# A nanobody against a helix-turn-helix regulator

The target was a helix-turn-helix transcriptional regulator from Actinomycetota.

Target sequence: MPTDSLGTAIRAARAAHGLSLQQVAERAGCSPGYVHKLEMDRVRTPSPRVLAGLAEALGLPYDQLMGAAGYEPLATAPTPPAMPGAIKRYSNAHIVKLLEEVQRELAAIRELLATTIRVQ

Starting nanobody, numbered sequentially along the chain: QVQLVESGGGLVQAGGSLRLSCAASGSISSILGMGWYRQAPGKQRDFLAVINSRGSSAYADSVKGRFTISRDNAKNTAYLQMNSLKVEDTAVYYCAALRRGYFGFQYWGQGTQVTVSS

Modelled complex:
């Protein structure tokens, strides 16, 4: 399906949440005028801090907001160093699998801590 | 999963009016808001309006004052009332819906043709 601009997506999400420019601006740590300019696609380099606040306020994925604003994807790998024992490069599929394993382990730790605290 | 079905498109004289309907079915609770877009041949798709279940709405500047979005929650249906139609309003009109927690409009209808003749 076609992709909306950053500004259109922000405006539509804000209206659908029933939030004013001022309410969103307070959550994002910026002025209502800045939110308005964002919604009109008039901000060339939107602040990552403001985009993080907008993602939280509007329930939107931060990485997708950053991508729509023109920021480089996190998966861009630097050139490997010319050192012995070079760091192995991972494909996106392998990275996702490793992240899922870490998330499962963190979830298990969280459950163990919650059980220990509660049983007292 | 959500299905969106548009109706009400057709041929109308310039200066006339037309009402589009969009019925939503399926996982209705996942819908944060319903909206309308249009696409004329050779042009980018244009956002027109969006509305939530409480009646909060927003419009594109190009249609403000001529188009009105509304919603019947009992029928899970959104409407686009289009008045004072111009030849420039000729396009395929798409219903779309925002999914909670997702970027942009995630659900789309098939489109309905609106043709405004002079």
């Amino acid at each position: 399906m076609p992709t909306d601009s950053l500004g259109t997506a922000i405006r539509a999400a804000r209206a659908a949440h029933g939030l004013s420019l001022q309410q969103v601006a307070e959550r994002a740590g910026c002025s209502p005028g800045y939110v308005h300019k964002l919604e009109m696609d008039r901000v060339r380099t939107p602040s990552p801090r403001v985009l993080a606040g907008l993602a939280e306020a509007l329930g939107l994925p931060y990485d997708q907001l950053m991508g729509a604003a023109g920021y480089e994807p996190l998966a861009t790998a630097p050139t490997p160093p010319a050192m012995p024992g070079a760091i192995k490069r991972y494909s996106n599929a392998h990275i996702v699998k490793l992240l899922e394993e870490v998330q499962r382990e963190l979830a298990a730790i969280r459950e163990l801590l919650a059980t220990t605290i509660r049983v007292q | 999963q959500v299905q969106l079905v548009e109706s009400g498109g057709g041929l109308v004289q310039a200066g006339g009016s037309l009402r589009l309907s969009c019925a939503a079915s399926g996982s209705i609770s996942s819908i944060l808001g319903m909206g309308w877009y249009r696409q004329a041949p050779g042009k980018q798709r244009d956002f027109l309006a969006v509305i939530n279940s409480r009646g909060s709405s927003a419009y594109a500047d190009s249609v403000k004052g001529r188009f009105t979005i509304s919603r019947d929650n009992a029928k899970n249906t959104a409407y686009l009332q289009m008045n004072s139609l111009k030849v420039e309003d000729t396009a395929v009109y798409y219903c779309a819906a925002l999914r909670r927690g997702y970027f942009g409009f995630q659900y789309w209808g098939q489109g309905t043709q609106v043709t405004v003749s002079s």

All structures and outcomes here were computed, and none was tested by experiment.

## The CDRs along the target's helices

The first mutant was A58S/F103L. In the binder's CDR2, A58 had only grazed target A15, while F103 in CDR3 had packed against target A9, Q64, L65 and A68. The predicted effect was positive, and this became the working design. S58 hydrogen-bonded to target R11. L103 gave up A68, kept the other contacts and made a backbone hydrogen bond to Q64. Either the new hydroxyl or a better fit of the smaller, flexible leucine could explain the gain.

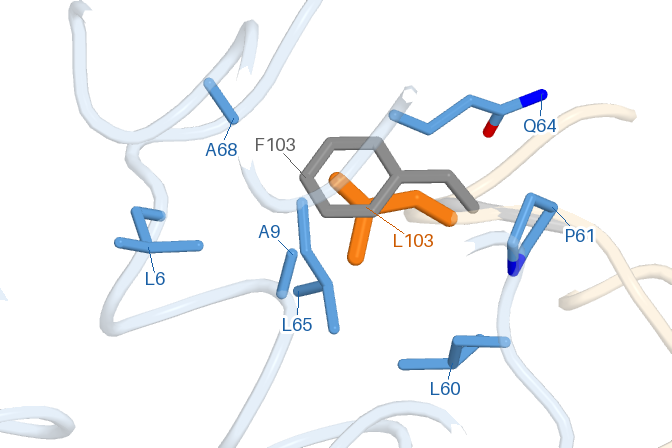
F103L among target A9, Q64, L65 and A68, with the old side chain gray, the new one orange and target residues blue. The close-ups each come from a single predicted structure, whose polar contacts are dashed; some don't hold up in repeat predictions, and the text doesn't count them.

In G33S/Y59F/G101R, the binder's G33 (CDR1) had brushed target A16, the backbone of Y59 (CDR2) had hydrogen-bonded to R11, and G101 (CDR3) had lain lightly against G59 and P61. The mutant ranked far lower. No reliable complex emerged. Phenylalanine retains the backbone that made the bond, so the glycines, which allow close approaches and unusual turns, were the likelier cause.

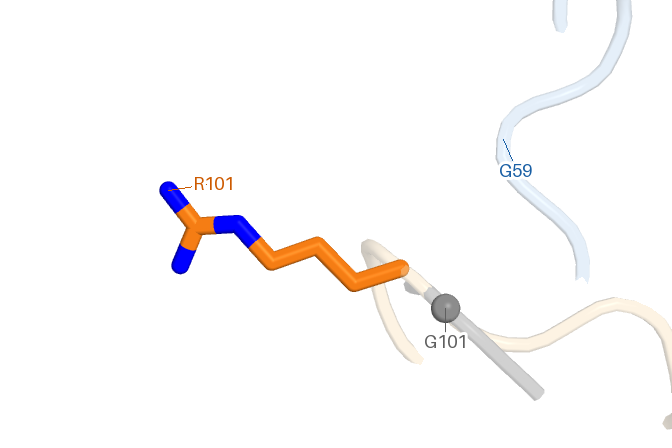
G101R near target G59, overlaid on the working design's pose.

L98S/G104T/Y107K altered CDR3, where L98 had rested on target A12, G104 had skimmed D4 and A9, and Y107 had made no lasting contact. The result was a large predicted loss, with no dependable binding mode. Serine may have left the methyl group of A12 poorly covered, though the other substitutions could also have disturbed the loop.

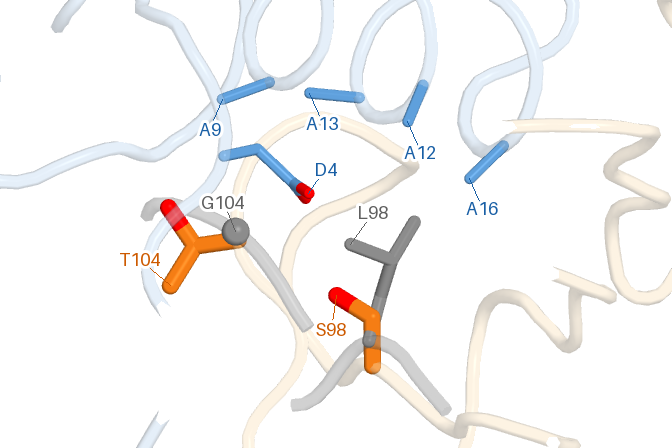
G104T and L98S near target D4, A9 and A12, overlaid on the working design's pose.

G101Q/Q106W replaced the CDR3 glycine beside target G59 and P61, along with a glutamine that had no regular partner on the target. The pair was predicted to be very harmful, and the nanobody could not be placed reliably. The earlier G101R also cast suspicion on position 101, but a bulky tryptophan might itself have reshaped CDR3.

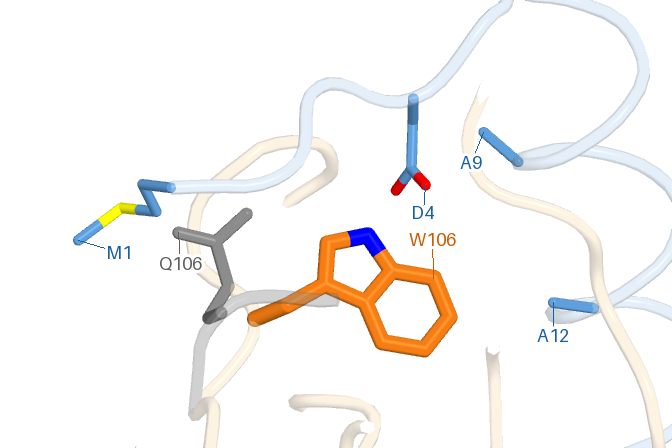
Q106W with target M1, D4, A9 and A12.

## CDR1 and CDR2 beside target R11 to G18

L32I/S58Y/Y59H changed the CDR1 leucine that had packed on target A16 and H17, and the CDR2 residues that had hydrogen-bonded to R11. This mutant ranked higher and became the working design. I32 touched only A16, Y58 packed on R11, and H59 made no consistent contact. A hydrogen bond to the backbone of target A15 passed from the binder's S56 to N52. An aromatic ring against arginine's long side chain may have outweighed exposed hydrogen bonds, although no substitution was tested alone.

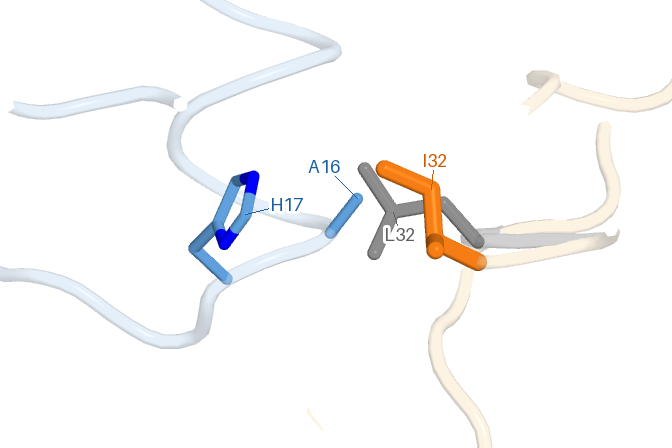
L32I beside target A16 and H17.

In V50G/S56V, both in CDR2, V50 had packed on target A12 and S56 had grazed A15 and G18. The predicted effect was strongly negative. No trustworthy pose remained. Glycine probably left a gap over A12, while valine put a branched, nonpolar group at the edge of the interface.

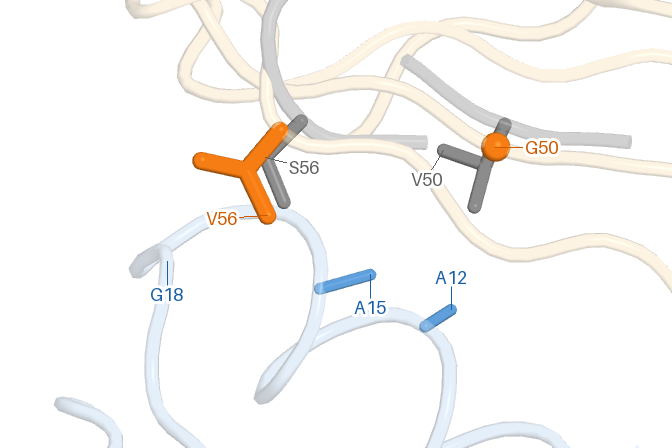
V50G and S56V with target A12, A15 and G18.

## CDR3 and CDR2 around the target's alanines

G101D/L103Y returned to CDR3. G101 had been close to target G59 and P61, and L103 had packed on A9, Q64 and L65, its backbone bonded to Q64. These substitutions were expected to hurt badly, and the complex was left uncertain. Phenylalanine had fitted at 103, so a ring alone was an unlikely cause. Tyrosine's hydroxyl or the loss of the glycine seemed more plausible.

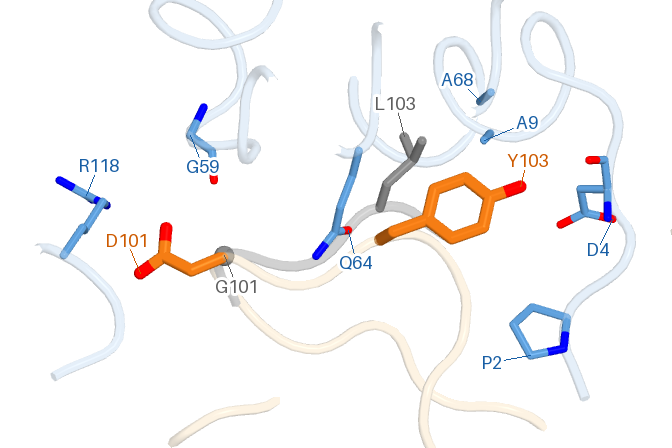
L103Y and G101D near target A9, G59, Q64 and A68, overlaid on the working design's pose.

V50A/S56T/L103V involved the binder's valine over target A12, its serine near A15 and G18, and its leucine against A9, Q64 and L65. A large loss was predicted. The mutant had no well-defined pose. Both packing residues stayed nonpolar but became shorter, suggesting that reach mattered as well as hydrophobicity.

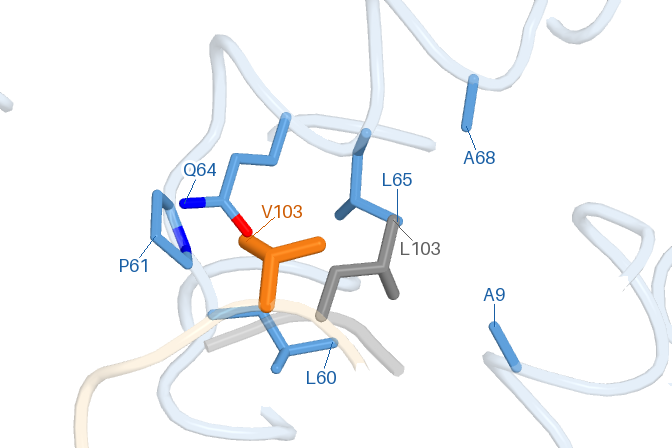
L103V among target A9, Q64, L65 and A68, overlaid on the working design's pose.

In G33T/Y102W/F105Y, the binder's G33 had by now no persistent contact, Y102 in CDR3 had brushed target L60, P61 and Q64, and F105 had packed on A12. The mutant ranked much lower and yielded no convincing complex. Each substitution added bulk, and a hydroxyl at 105 may have been hard to accommodate near the nonpolar A12.

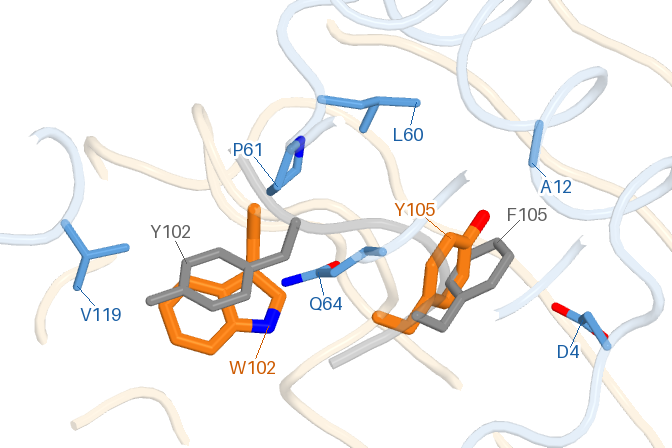
Y102W and F105Y near target A12, L60, P61 and Q64, overlaid on the working design's pose.

I32V/V50F changed the binder residues covering target A16 and A12, respectively. It was predicted to be harmful. V32 still packed on A16, but F50 lay on A15 and A16 instead of A12. Binder Y58 gained contact with A15, and framework Y94 and W108 with M1, whereas framework F47 left T8 and N52 lost its hydrogen bond to the A16 backbone. The ring was probably too large for valine's place and shifted its neighbors.

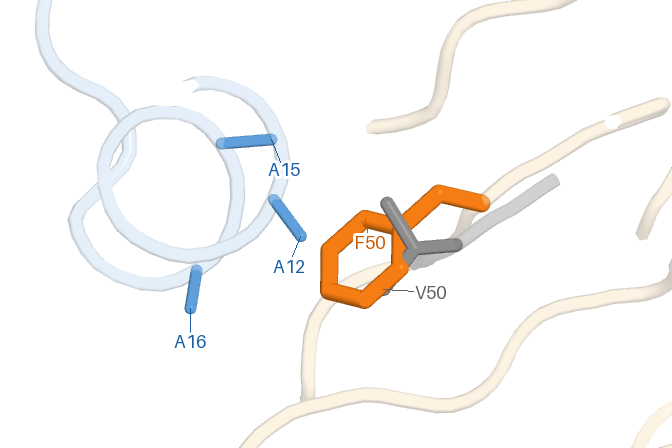
V50F against target A12, A15 and A16.

N52Y/S56R replaced the CDR2 asparagine that had packed on target A16 and hydrogen-bonded to the backbone of A15 and A16, plus the serine lightly touching A15 and G18. The predicted loss was large. The nanobody took a different pose, with Y52 on target E72 and P73 and R56 on L74. Losing the compact amide that gripped the helix's end may have released the original arrangement.

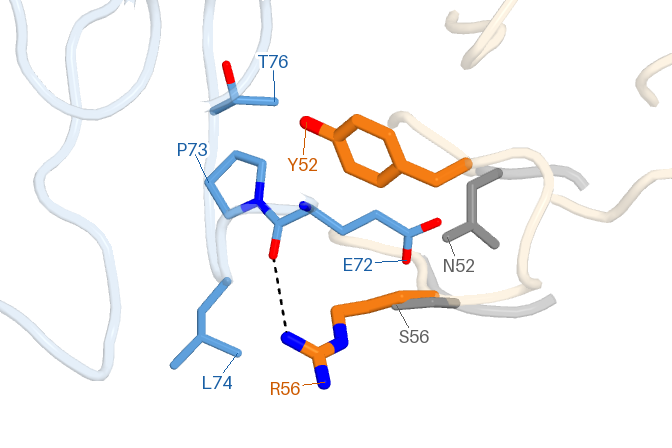
N52Y and S56R with target E72, P73, L74 and T76, the two binders superimposed.

## The patch at target A9, Q64 and L65

In Y58K/L103S/F105Q, the binder's Y58 had packed on target R11, L103 on A9, Q64 and L65, and F105 on A12. The combination was expected to hurt severely. No credible pose was found. Polar groups replaced much of the packing surface, and lysine would have brought a positive charge near R11.

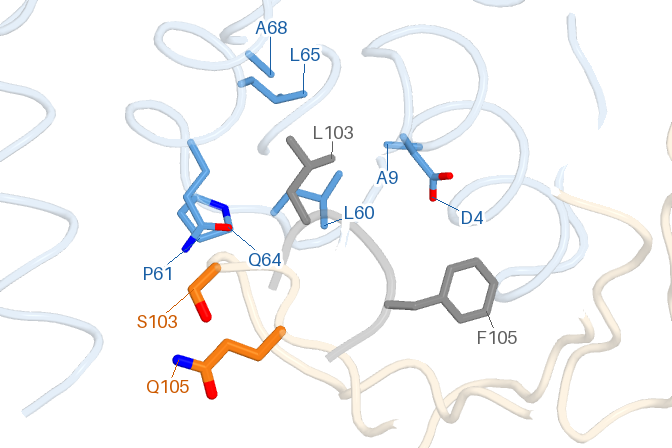
L103S and F105Q near target A9, Q64 and L65, overlaid on the working design's pose.

S56Y/L103K paired the CDR2 position near target A15 and G18 with the CDR3 position against A9, Q64 and L65. It ranked far below the working design, and its placement was unresolved. Burying lysine's charge in a largely nonpolar patch would be costly, though the tyrosine's share was unknown.

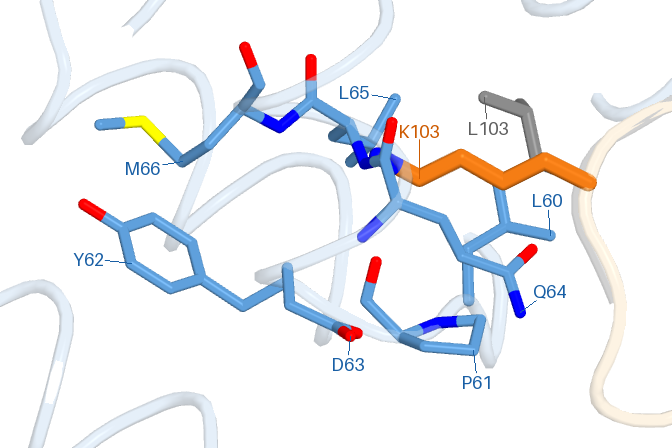
L103K near target L60, Q64 and L65, overlaid on the working design's pose.

V50I/L103A altered the binder's contact with target A12 and again the one with A9, Q64 and L65. The predicted effect was sharply negative. I50 still covered A12. A103 kept the backbone bond to Q64 and packed on L60 and Q64, but no longer reached A9 or L65. New contacts with the target's N-terminus, from binder R45 to P2, F105's backbone to D4 and W108 to M1, did not compensate. Alanine probably underfilled the patch, although isoleucine's extra bulk could have contributed.

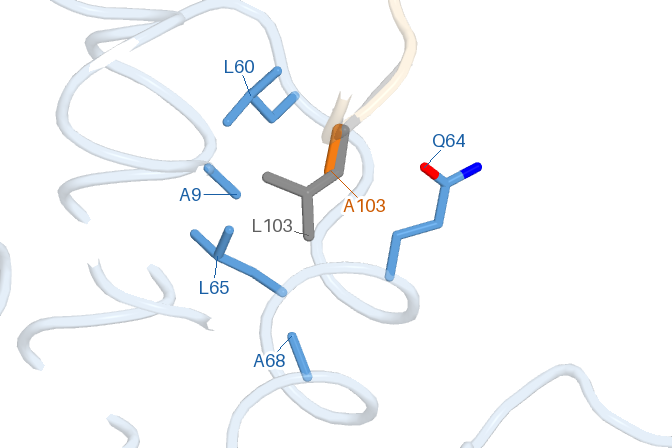
L103A with target A9, L60, Q64 and L65.

## The rim at target G18, D4 and G59

In N52S/S56Y/G104F, the binder's N52 had bonded to the backbone of target A15 and A16, S56 had skimmed A15 and G18, and G104 had grazed A9. The outcome was a predicted loss. S52 packed on A16 without those hydrogen bonds, Y56 on G18, and F104 on D4, A9 and A68. Binder F47 gained A12 and L103 gained L60, while L98 left A12. Added packing apparently did not repay the lost contacts. Since Y56 was compatible with a pose here, lysine looked the likelier problem in S56Y/L103K.

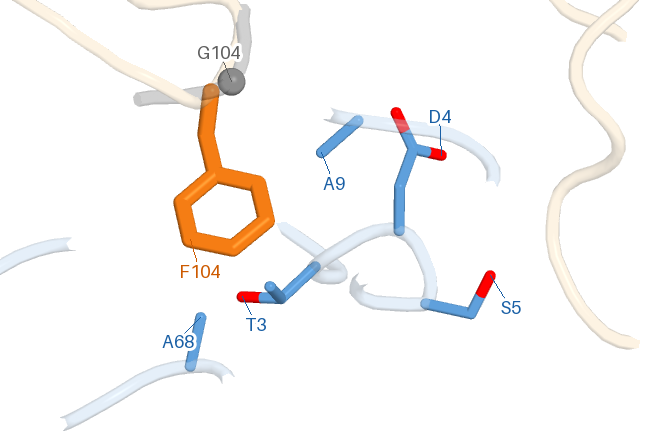
G104F beside target D4, A9 and A68.

I32T/G101Y replaced the CDR1 isoleucine on target A16 and the CDR3 glycine near G59 and P61. It was predicted to be highly harmful. T32 only grazed A16, and Y101 touched G59 and P61 no more firmly than glycine had. Framework R45 gained packing on target P2 and a salt bridge to D4, and Y94 met M1. Weaker cover of A16 or a strained CDR3 may have been responsible, but the contacts did not fully explain so large a drop.

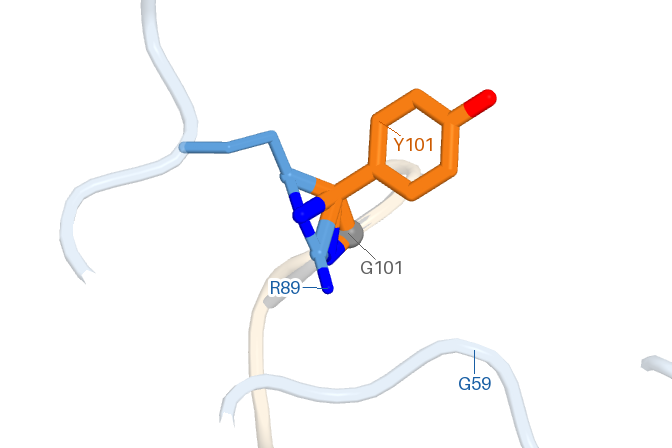
G101Y with target G59 and R89, the two binders superimposed.

## What the target wants from a binder

The best design came from A58S/F103L followed by L32I/S58Y/Y59H. It ranked far higher than the starting nanobody, with a confidently predicted interface.

Final sequence: QVQLVESGGGLVQAGGSLRLSCAASGSISSIIGMGWYRQAPGKQRDFLAVINSRGSSYHADSVKGRFTISRDNAKNTAYLQMNSLKVEDTAVYYCAALRRGYLGFQYWGQGTQVTVSS

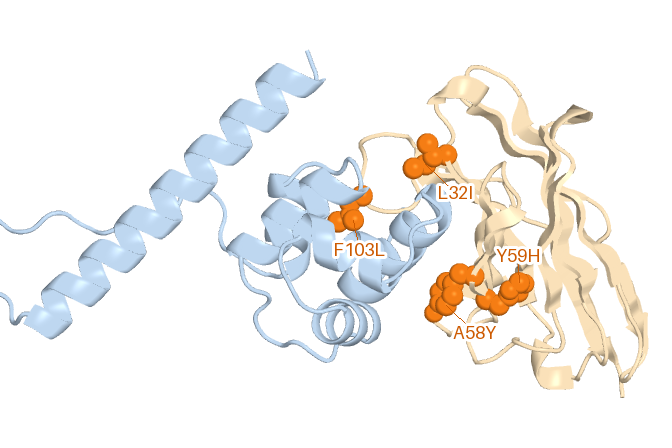
The final complex, with the target pale blue, the binder pale orange and side chains that differ from the start as orange spheres.

The predictions favored closely fitted nonpolar cover for the target's alanine-rich helix: binder V50, L98 and F105 over A12, and I32 on A16. They favored leucine at 103 against target A9, Q64 and L65, asparagine at 52 to hydrogen-bond to the backbone of A15 and A16, and tyrosine at 58 against R11. Framework Y37 hydrogen-bonded to target D4, and F47 packed on T8.

The predictions argued against shortening the binder's packing residues, making them polar or charged, or enlarging position 50. Every mutant that replaced binder G33, G101, G104 or S56 also ranked lower, and extra contacts with the target's N-terminus did not rescue weakened packing on the helices. Because substitutions always came in groups, these preferences were inferred from recurring patterns rather than established one position at a time.